Engineer: The site on this HK97 gp10 family phage protein combines a strand offering backbone hydrogen bonds with greasy helices flanked by charges. How can one minibinder satisfy both?

Target: MANMWSLDIDMRQFADDLRRLPAQMHDAAASVNKKSADEFERTVRRNMPRSDEGPHIADTIGHTLGDAKYAEHIVAIGNDQLPYSAALEFGHTLNGQWIEGAHVWQPSKKLVVRKHRKALVRALRKLIRNAVGM

Starting binder: EEEDDDDDDDDPGVFYFRFETSQKAIRALIAAIEALASDVGDVEPKGPKNEVQQAVAERIIKLLDRVFDDDDDDDDDDE

Computed backbone of the complex, before any changes:
Amino acid sequence: MANMWSLDIDMRQFADDLRRLPAQMHDAAASVNKKSADEFERTVRRNMPRSDEGPHIADTIGHTLGDAKYAEHIVAIGNDQLPYSAALEFGHTLNGQWIEGAHVWQPSKKLVVRKHRKALVRALRKLIRNAVGM
Amino acid sequence: EEEDDDDDDDDPGVFYFRFETSQKAIRALIAAIEALASDVGDVEPKGPKNEVQQAVAERIIKLLDRVFDDDDDDDDDDE
Repeated sequence: MANMWSLDIDMRQFADDLRRLPAQMHDAAASVNKKSADEFERTVRRNMPRSDEGPHIADTIGHTLGDAKYAEHIVAIGNDQLPYSAALEFGHTLNGQWIEGAHVWQPSKKLVVRKHRKALVRALRKLIRNAVGM
Repeated sequence: EEEDDDDDDDDPGVFYFRFETSQKAIRALIAAIEALASDVGDVEPKGPKNEVQQAVAERIIKLLDRVFDDDDDDDDDDE
């Protein structure tokens, strides 16, 4: 049994549907990138060490937009006032005594990047199947 | 060196990370889809629509899976 021919009109409509797919994929990627950046920011902010007083490096974490052409989302921590991200992450020596690193940024990044890749593939698969009527 | 994107930014004061690494792969997939759409649009419209749609869908999904070729953790650089 075949589709009714009135529903199966021409391949130009299908080609137009395929031409819309890139914009939909860009929007889906932007949404996933934003969600992953928000999760990364939240995870680092929650787990970064805090002192009893003063400004905390965890409060400098931010999420900004990068190049819109690539749906870029950028997460950063540290600034000119709190310029010690590497010393905090990897450790440093203070008064001849080694202080072990917090090890928050890199493990959080690895976890979120793996989740991000899976979420992106799932979103794109769903879009492609929907666009081609599967 | 792509297994670790934060080592090429060795500023001790600021760390940052850009979620766009998979965008290069997405751009390649988008270019392939645009080429397929052009080829499909040039074909005379006739024949079994569902078979052509399935073949195109399978090719796009195969490209997606090949572009995102890693669904395991074989790139372990935690040391």

Analyst: All structures and binding effects here are computed, not measured. The binder's strand pairs with target His73, Val75 and Ile77, while its two helices cover the target's helices.

Engineer: What does Phe15→Val/Phe17→Leu/Glu20→Lys/Ala57→Gly do to the binder?

Analyst: It is predicted to bind better and becomes the parent sequence. The pose shifts. On the strand, Val15 keeps target Trp105, loses several neighbours and gains Tyr84, while Leu17 adds Trp105. Loop Lys20 removes a like-charge pairing with target Glu72, plausibly helping. Gly57 in the second helix only grazes the target. No mutation earns sole credit.

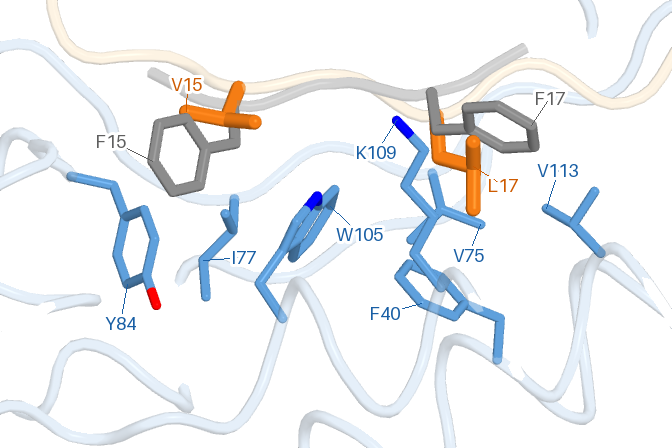
Phe15→Val/Phe17→Leu near target Phe40, Tyr84 and Trp105, with old side chains gray, new ones orange and target residues blue. Only one of the repeated predictions is pictured each time, with dashes for its possible hydrogen bonds; the text follows the consensus of the predictions, so the two can differ.

Engineer: And Gln23→Tyr/Gly57→Val?

Analyst: Predicted affinity is about unchanged, so the parent stays. Val57 reaches target Phe14 and Val132, while first-helix Tyr23 trades a hydrogen bond to target Tyr70 for packing on Lys69. These effects may cancel.

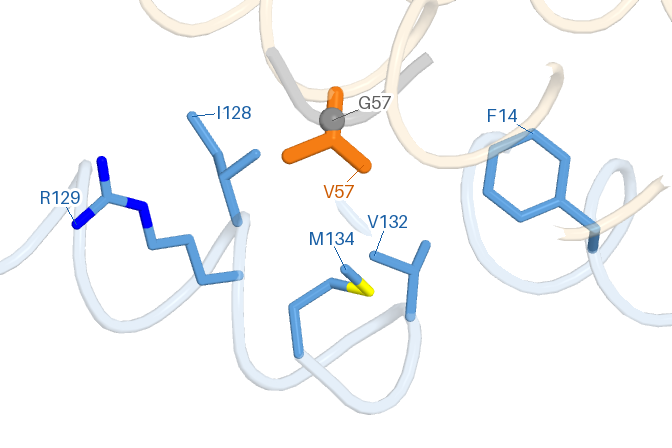
Gly57→Val near target Phe14 and Val132.

Engineer: What about Gly13→Met/Tyr16→Asp/Gly41→Tyr/Ile61→Gln?

Analyst: This mutant is predicted to bind far worse. Loop Met13 touches target Pro83 but loses the backbone bond to Tyr84. Asp16 puts charge against target Ile74 and Ala76, and Gln61 retains only target Ile128. Polar groups probably suit these greasy patches poorly, despite Tyr41 reaching target Ala15 and Arg19.

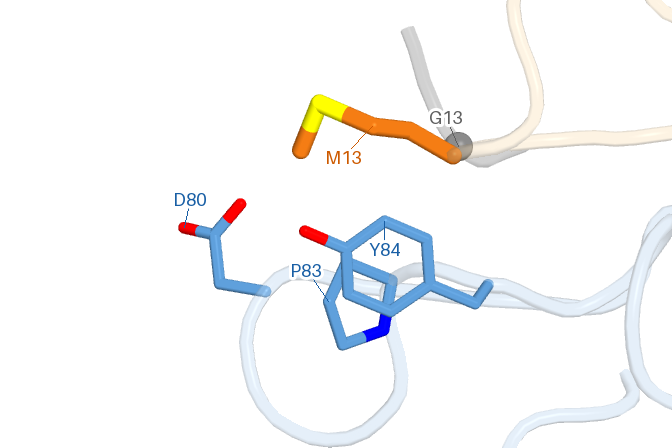
Gly13→Met near target Pro83 and Tyr84.

Engineer: How does Asp6→Ser/Ala37→Thr fare?

Analyst: It is expected to reduce affinity. Position 6 has no lasting contact either way. First-helix Thr37 meets the same target Ala15, Leu18 and Arg19, though its branched side chain may fit less comfortably. Contacts with target Tyr84 also disappear.

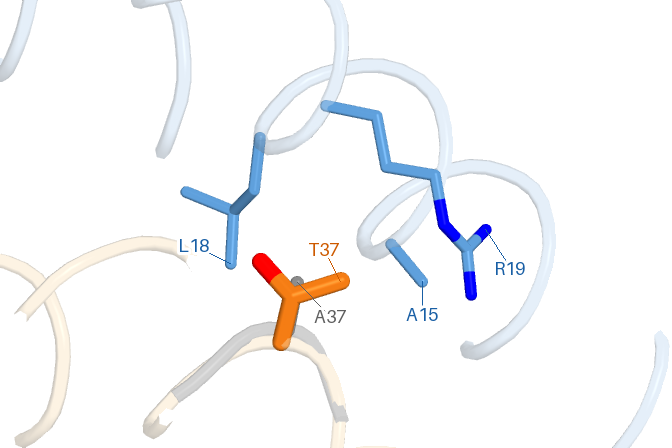
Ala37→Thr near target Ala15, Leu18 and Arg19.

Engineer: Take Arg18→Glu/Lys20→Pro/Leu29→Ile/Asp73→Arg.

Analyst: The prediction is roughly level, and the parent stands. Glu18 turns the strand's salt bridge with target Glu72 into a like-charge pairing, and Pro20 moves to target Asn33. Ile29 keeps target Met25, and Arg73 stays free. New hydrogen bonds from binder Gln23 and Arg27 may compensate.

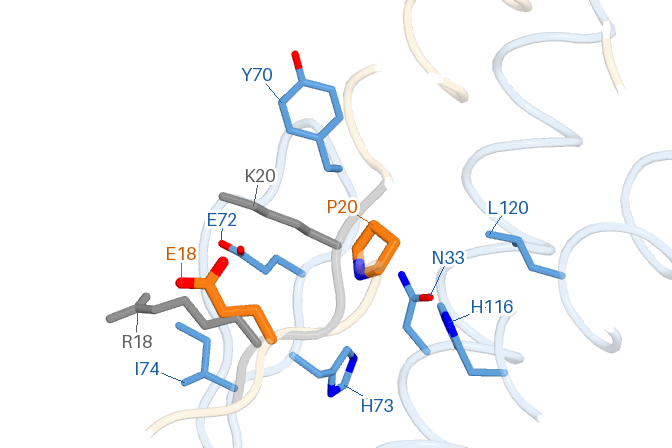
Lys20→Pro/Arg18→Glu near target Asn33, Tyr70 and Glu72.

Engineer: And Thr21→Leu/Ala37→Thr?

Analyst: That pair is predicted to bind worse. Loop Leu21 gains target His26 and Ala29 but gives up threonine's side-chain bond to the Tyr70 backbone. Thr37 again keeps its neighbours; appearing in both losing pairs makes it a suspect, though it is never isolated.

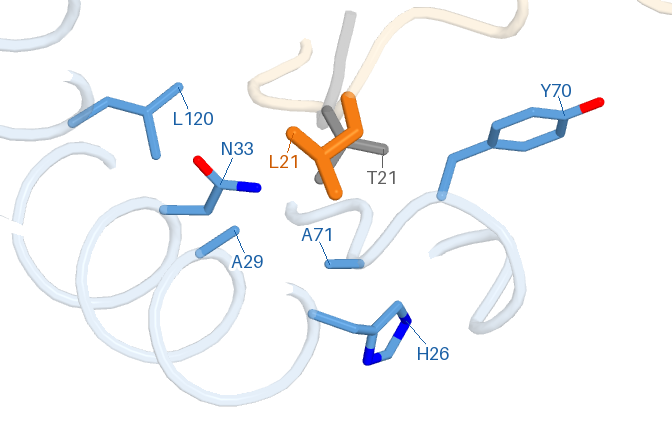
Thr21→Leu near target His26, Ala29 and Tyr70.

Engineer: What follows from Val15→Ile/Ile61→Leu?

Analyst: Expected affinity holds steady, leaving the parent in place. Ile15 exchanges target Tyr84 for Ile77, Ser85 and Ala86, and second-helix Leu61 keeps isoleucine's partners. Both positions seem to tolerate similar aliphatic groups.

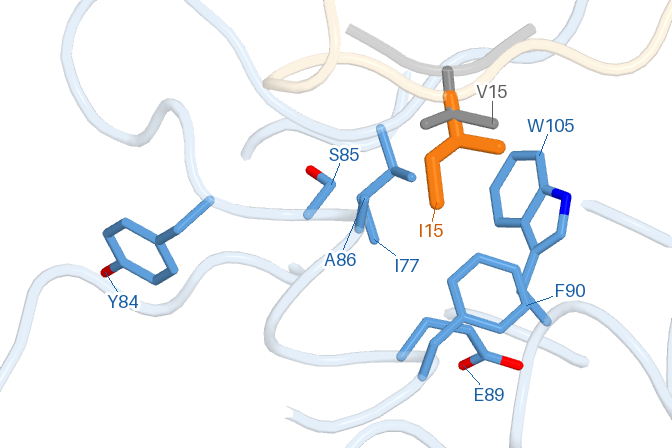
Val15→Ile near target Ile77, Tyr84 and Trp105.

Engineer: Consider Leu17→Tyr/Phe19→Met/Leu36→Ala/Gln53→Asp.

Analyst: It is expected to reduce affinity sharply. On the strand, Met19 loses target Phe40 and Val112, and Tyr17 brings a hydroxyl among leucine's largely greasy neighbours. Asp53 sets a charge against target Phe14. Any of these could hurt, while position 36 only brushes target Leu18 either way.

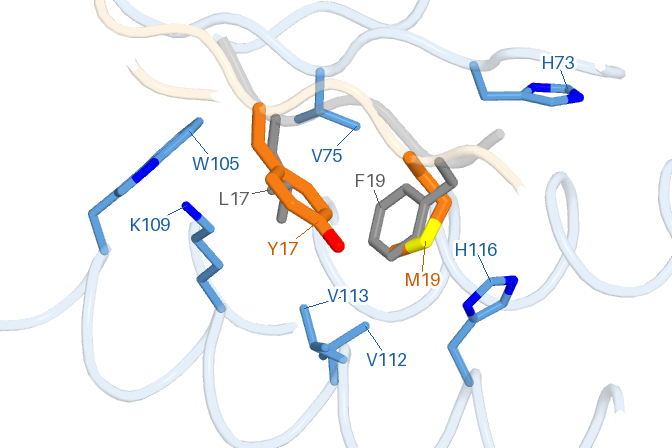
Phe19→Met/Leu17→Tyr near target Trp105, Val112 and His116.

Engineer: What about Ile26→Phe alone?

Analyst: This is predicted to bind better and is carried forward. Isoleucine in the first helix hardly reaches target Leu124, whereas the ring rests on Met25, His26 and Leu124. It probably fills a gap between two target helices.

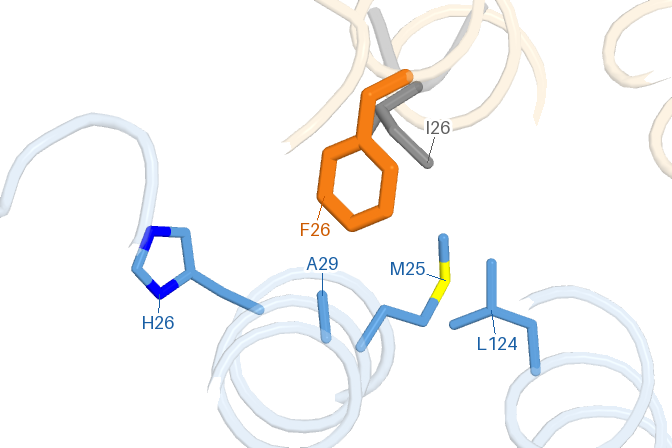
Ile26→Phe near target Met25, His26 and Leu124.

Engineer: And Thr21→Ile/Gln53→Arg?

Analyst: The pair is expected to enhance affinity and joins the parent sequence. Ile21 loses threonine's side-chain hydrogen bond but keeps the backbone bond to target Tyr70, adding His26, Ala29 and Ala71. Second-helix Arg53 keeps target Phe14 and gains a salt bridge to Asp10. Binder Asp72 also pairs with target Arg117. The credit cannot be divided.

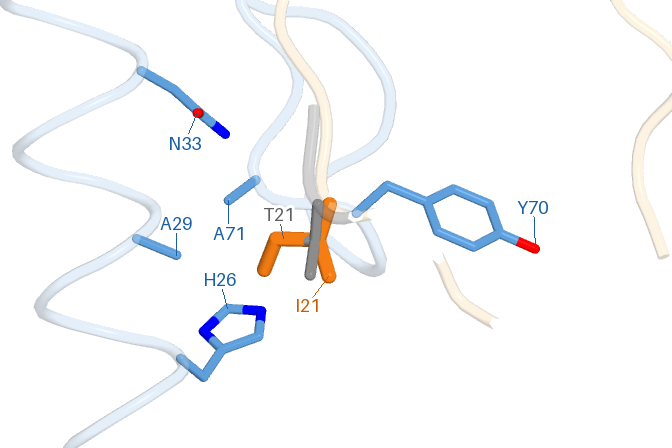
Thr21→Ile near target His26, Ala29, Tyr70 and Ala71.

Engineer: How about Leu17→Phe/Ile21→Ser/Arg53→Gln/Phe68→Trp?

Analyst: The mutant is predicted to bind much worse. Phe17 loses target Phe40 and Trp105, Ser21 keeps only its backbone bond, and Gln53 forfeits the salt bridge. Loop Trp68 loses target Leu124. Even the larger side chains cover fewer neighbours, suggesting that shape matters.

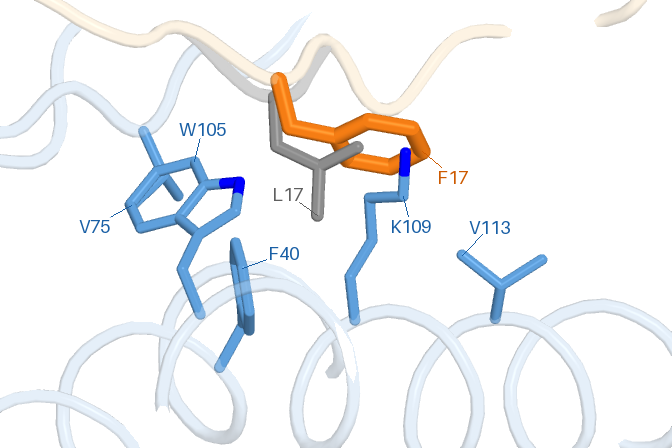
Leu17→Phe near target Phe40, Trp105 and Val113.

Engineer: Take Arg18→Ile/Val56→Ala/Glu58→Asp/Asp65→Asn.

Analyst: It is predicted to bind worse. Ile18 gives up the salt bridge to target Glu72. In the second helix, Ala56 loses target Leu18, Asn65 replaces a salt bridge to target Arg125 with a hydrogen bond, and position 58 remains peripheral. Since an earlier mutant tolerates losing Arg18, the helix changes seem likelier causes.

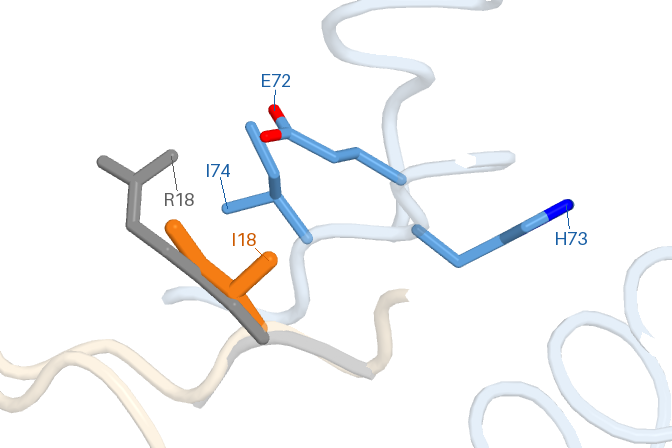
Arg18→Ile near target Glu72 and Ile74.

Engineer: What does Lys49→Leu/Leu64→Tyr do?

Analyst: It is expected to reduce affinity greatly. Both sit in the second helix. Leu49 loses target Leu7 and the salt bridge to Asp10. Tyr64 adds target Ile128 and a hydrogen bond to the Val121 backbone, but binder Phe68 loses target Leu124, possibly through crowding.

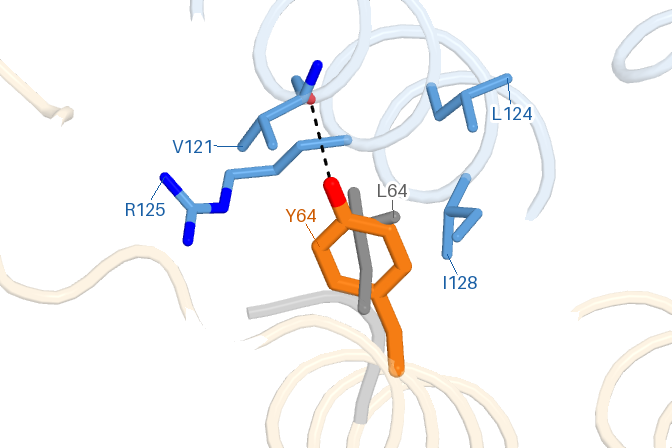
Leu64→Tyr near target Val121, Leu124, Arg125 and Ile128.

Engineer: And Ile30→Thr?

Analyst: Predicted binding is essentially the same, so the parent remains. Either side chain touches target Pro22 from the first helix, suggesting this spot tolerates some polarity.

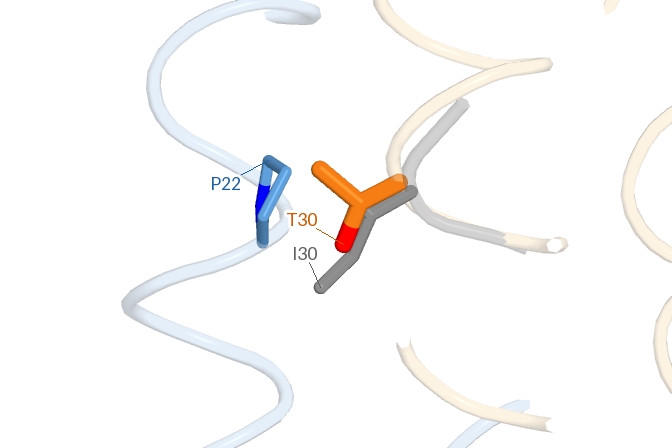
Ile30→Thr beside target Pro22.

Engineer: What about Asp5→Met?

Analyst: No real change in affinity is expected, and it is not kept. Neither residue in this acidic tail settles against the target.

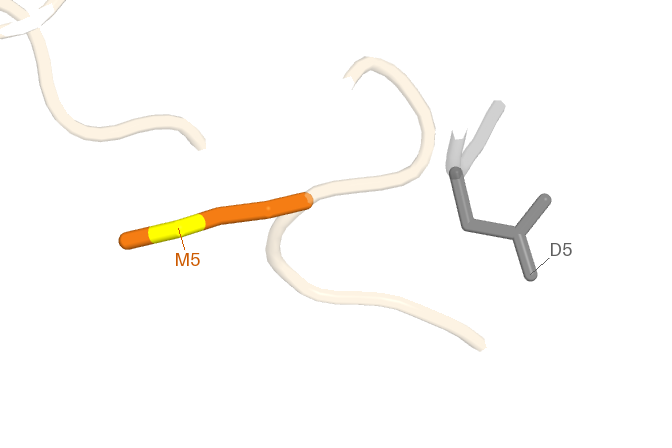
Asp5→Met, with the old binder laid onto the new pose and no target residue close enough to draw.

Engineer: Consider Asp4→Tyr/Arg18→Met/Leu29→Ile/Ile30→Leu.

Analyst: Predicted affinity is comparable, so the parent stays. Tyr4 reaches target Val113 from the tail, and Met18 rests on target Glu72 and Ile74 without a salt bridge. Ile29 withdraws from target Met25 as Leu30 reaches it. Gains and losses may balance.

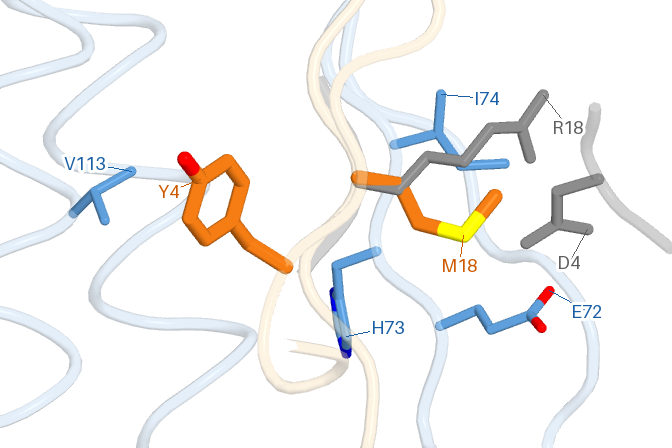
Arg18→Met/Asp4→Tyr near target Glu72, Ile74 and Val113.

Engineer: And Phe26→Leu/Ser38→Trp/Lys49→Met/Arg53→Met?

Analyst: This mutant is predicted to bind worse. Leu26 loses the ring's hold on target Met25 and Leu124, and first-helix Trp38 finds no steady partner. The methionines add nonpolar contacts but remove both salt bridges to target Asp10, probably a poor exchange.

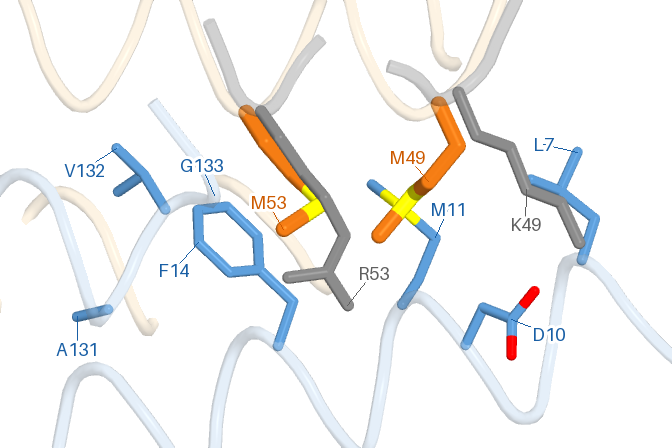
Lys49→Met/Arg53→Met near target Asp10, Met11 and Phe14.

Engineer: Which design comes out best, and what does the target want?

Analyst: The best carries Phe15→Val/Phe17→Leu/Glu20→Lys/Thr21→Ile/Ile26→Phe/Gln53→Arg/Ala57→Gly. It is predicted to bind far better than the start, with a confidently modelled interface.

Best binder: EEEDDDDDDDDPGVVYLRFKISQKAFRALIAAIEALASDVGDVEPKGPKNEVRQAVGERIIKLLDRVFDDDDDDDDDDE

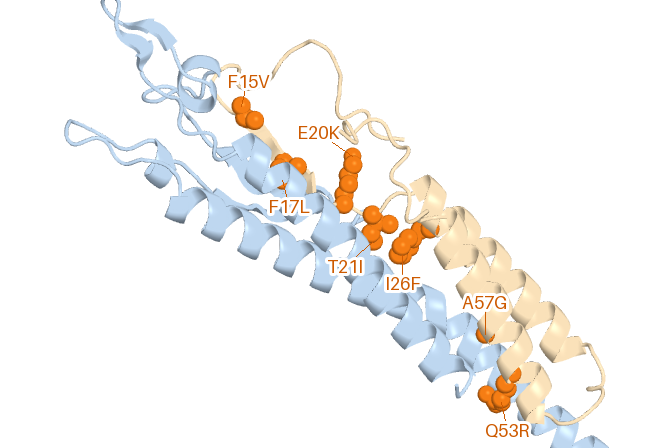
The final complex, with the target pale blue, the binder pale orange and side chains differing from the start as orange spheres.

Analyst: The predictions favor a backbone-paired binder strand with Val or Ile at 15, Leu at 17 and Phe at 19, covering target Trp105 and Phe40. They favor Ile21 against target Ala29 and Tyr70, and Phe26 spanning target Met25 and Leu124, the only gain traced to a single mutation. Binder Val56, Ile61, Leu64 and Phe68 supply nonpolar cover, while Lys49 and Arg53 pair with target Asp10, and Asp65 with target Arg125. Binder positions 5, 18 and 30 look tolerant. With the caveat that these mutations come in groups, the predictions argue against polar replacements at 16 and 61, threonine at 37, larger rings at 17, 64 and 68, and removing the positive charges facing target Asp10.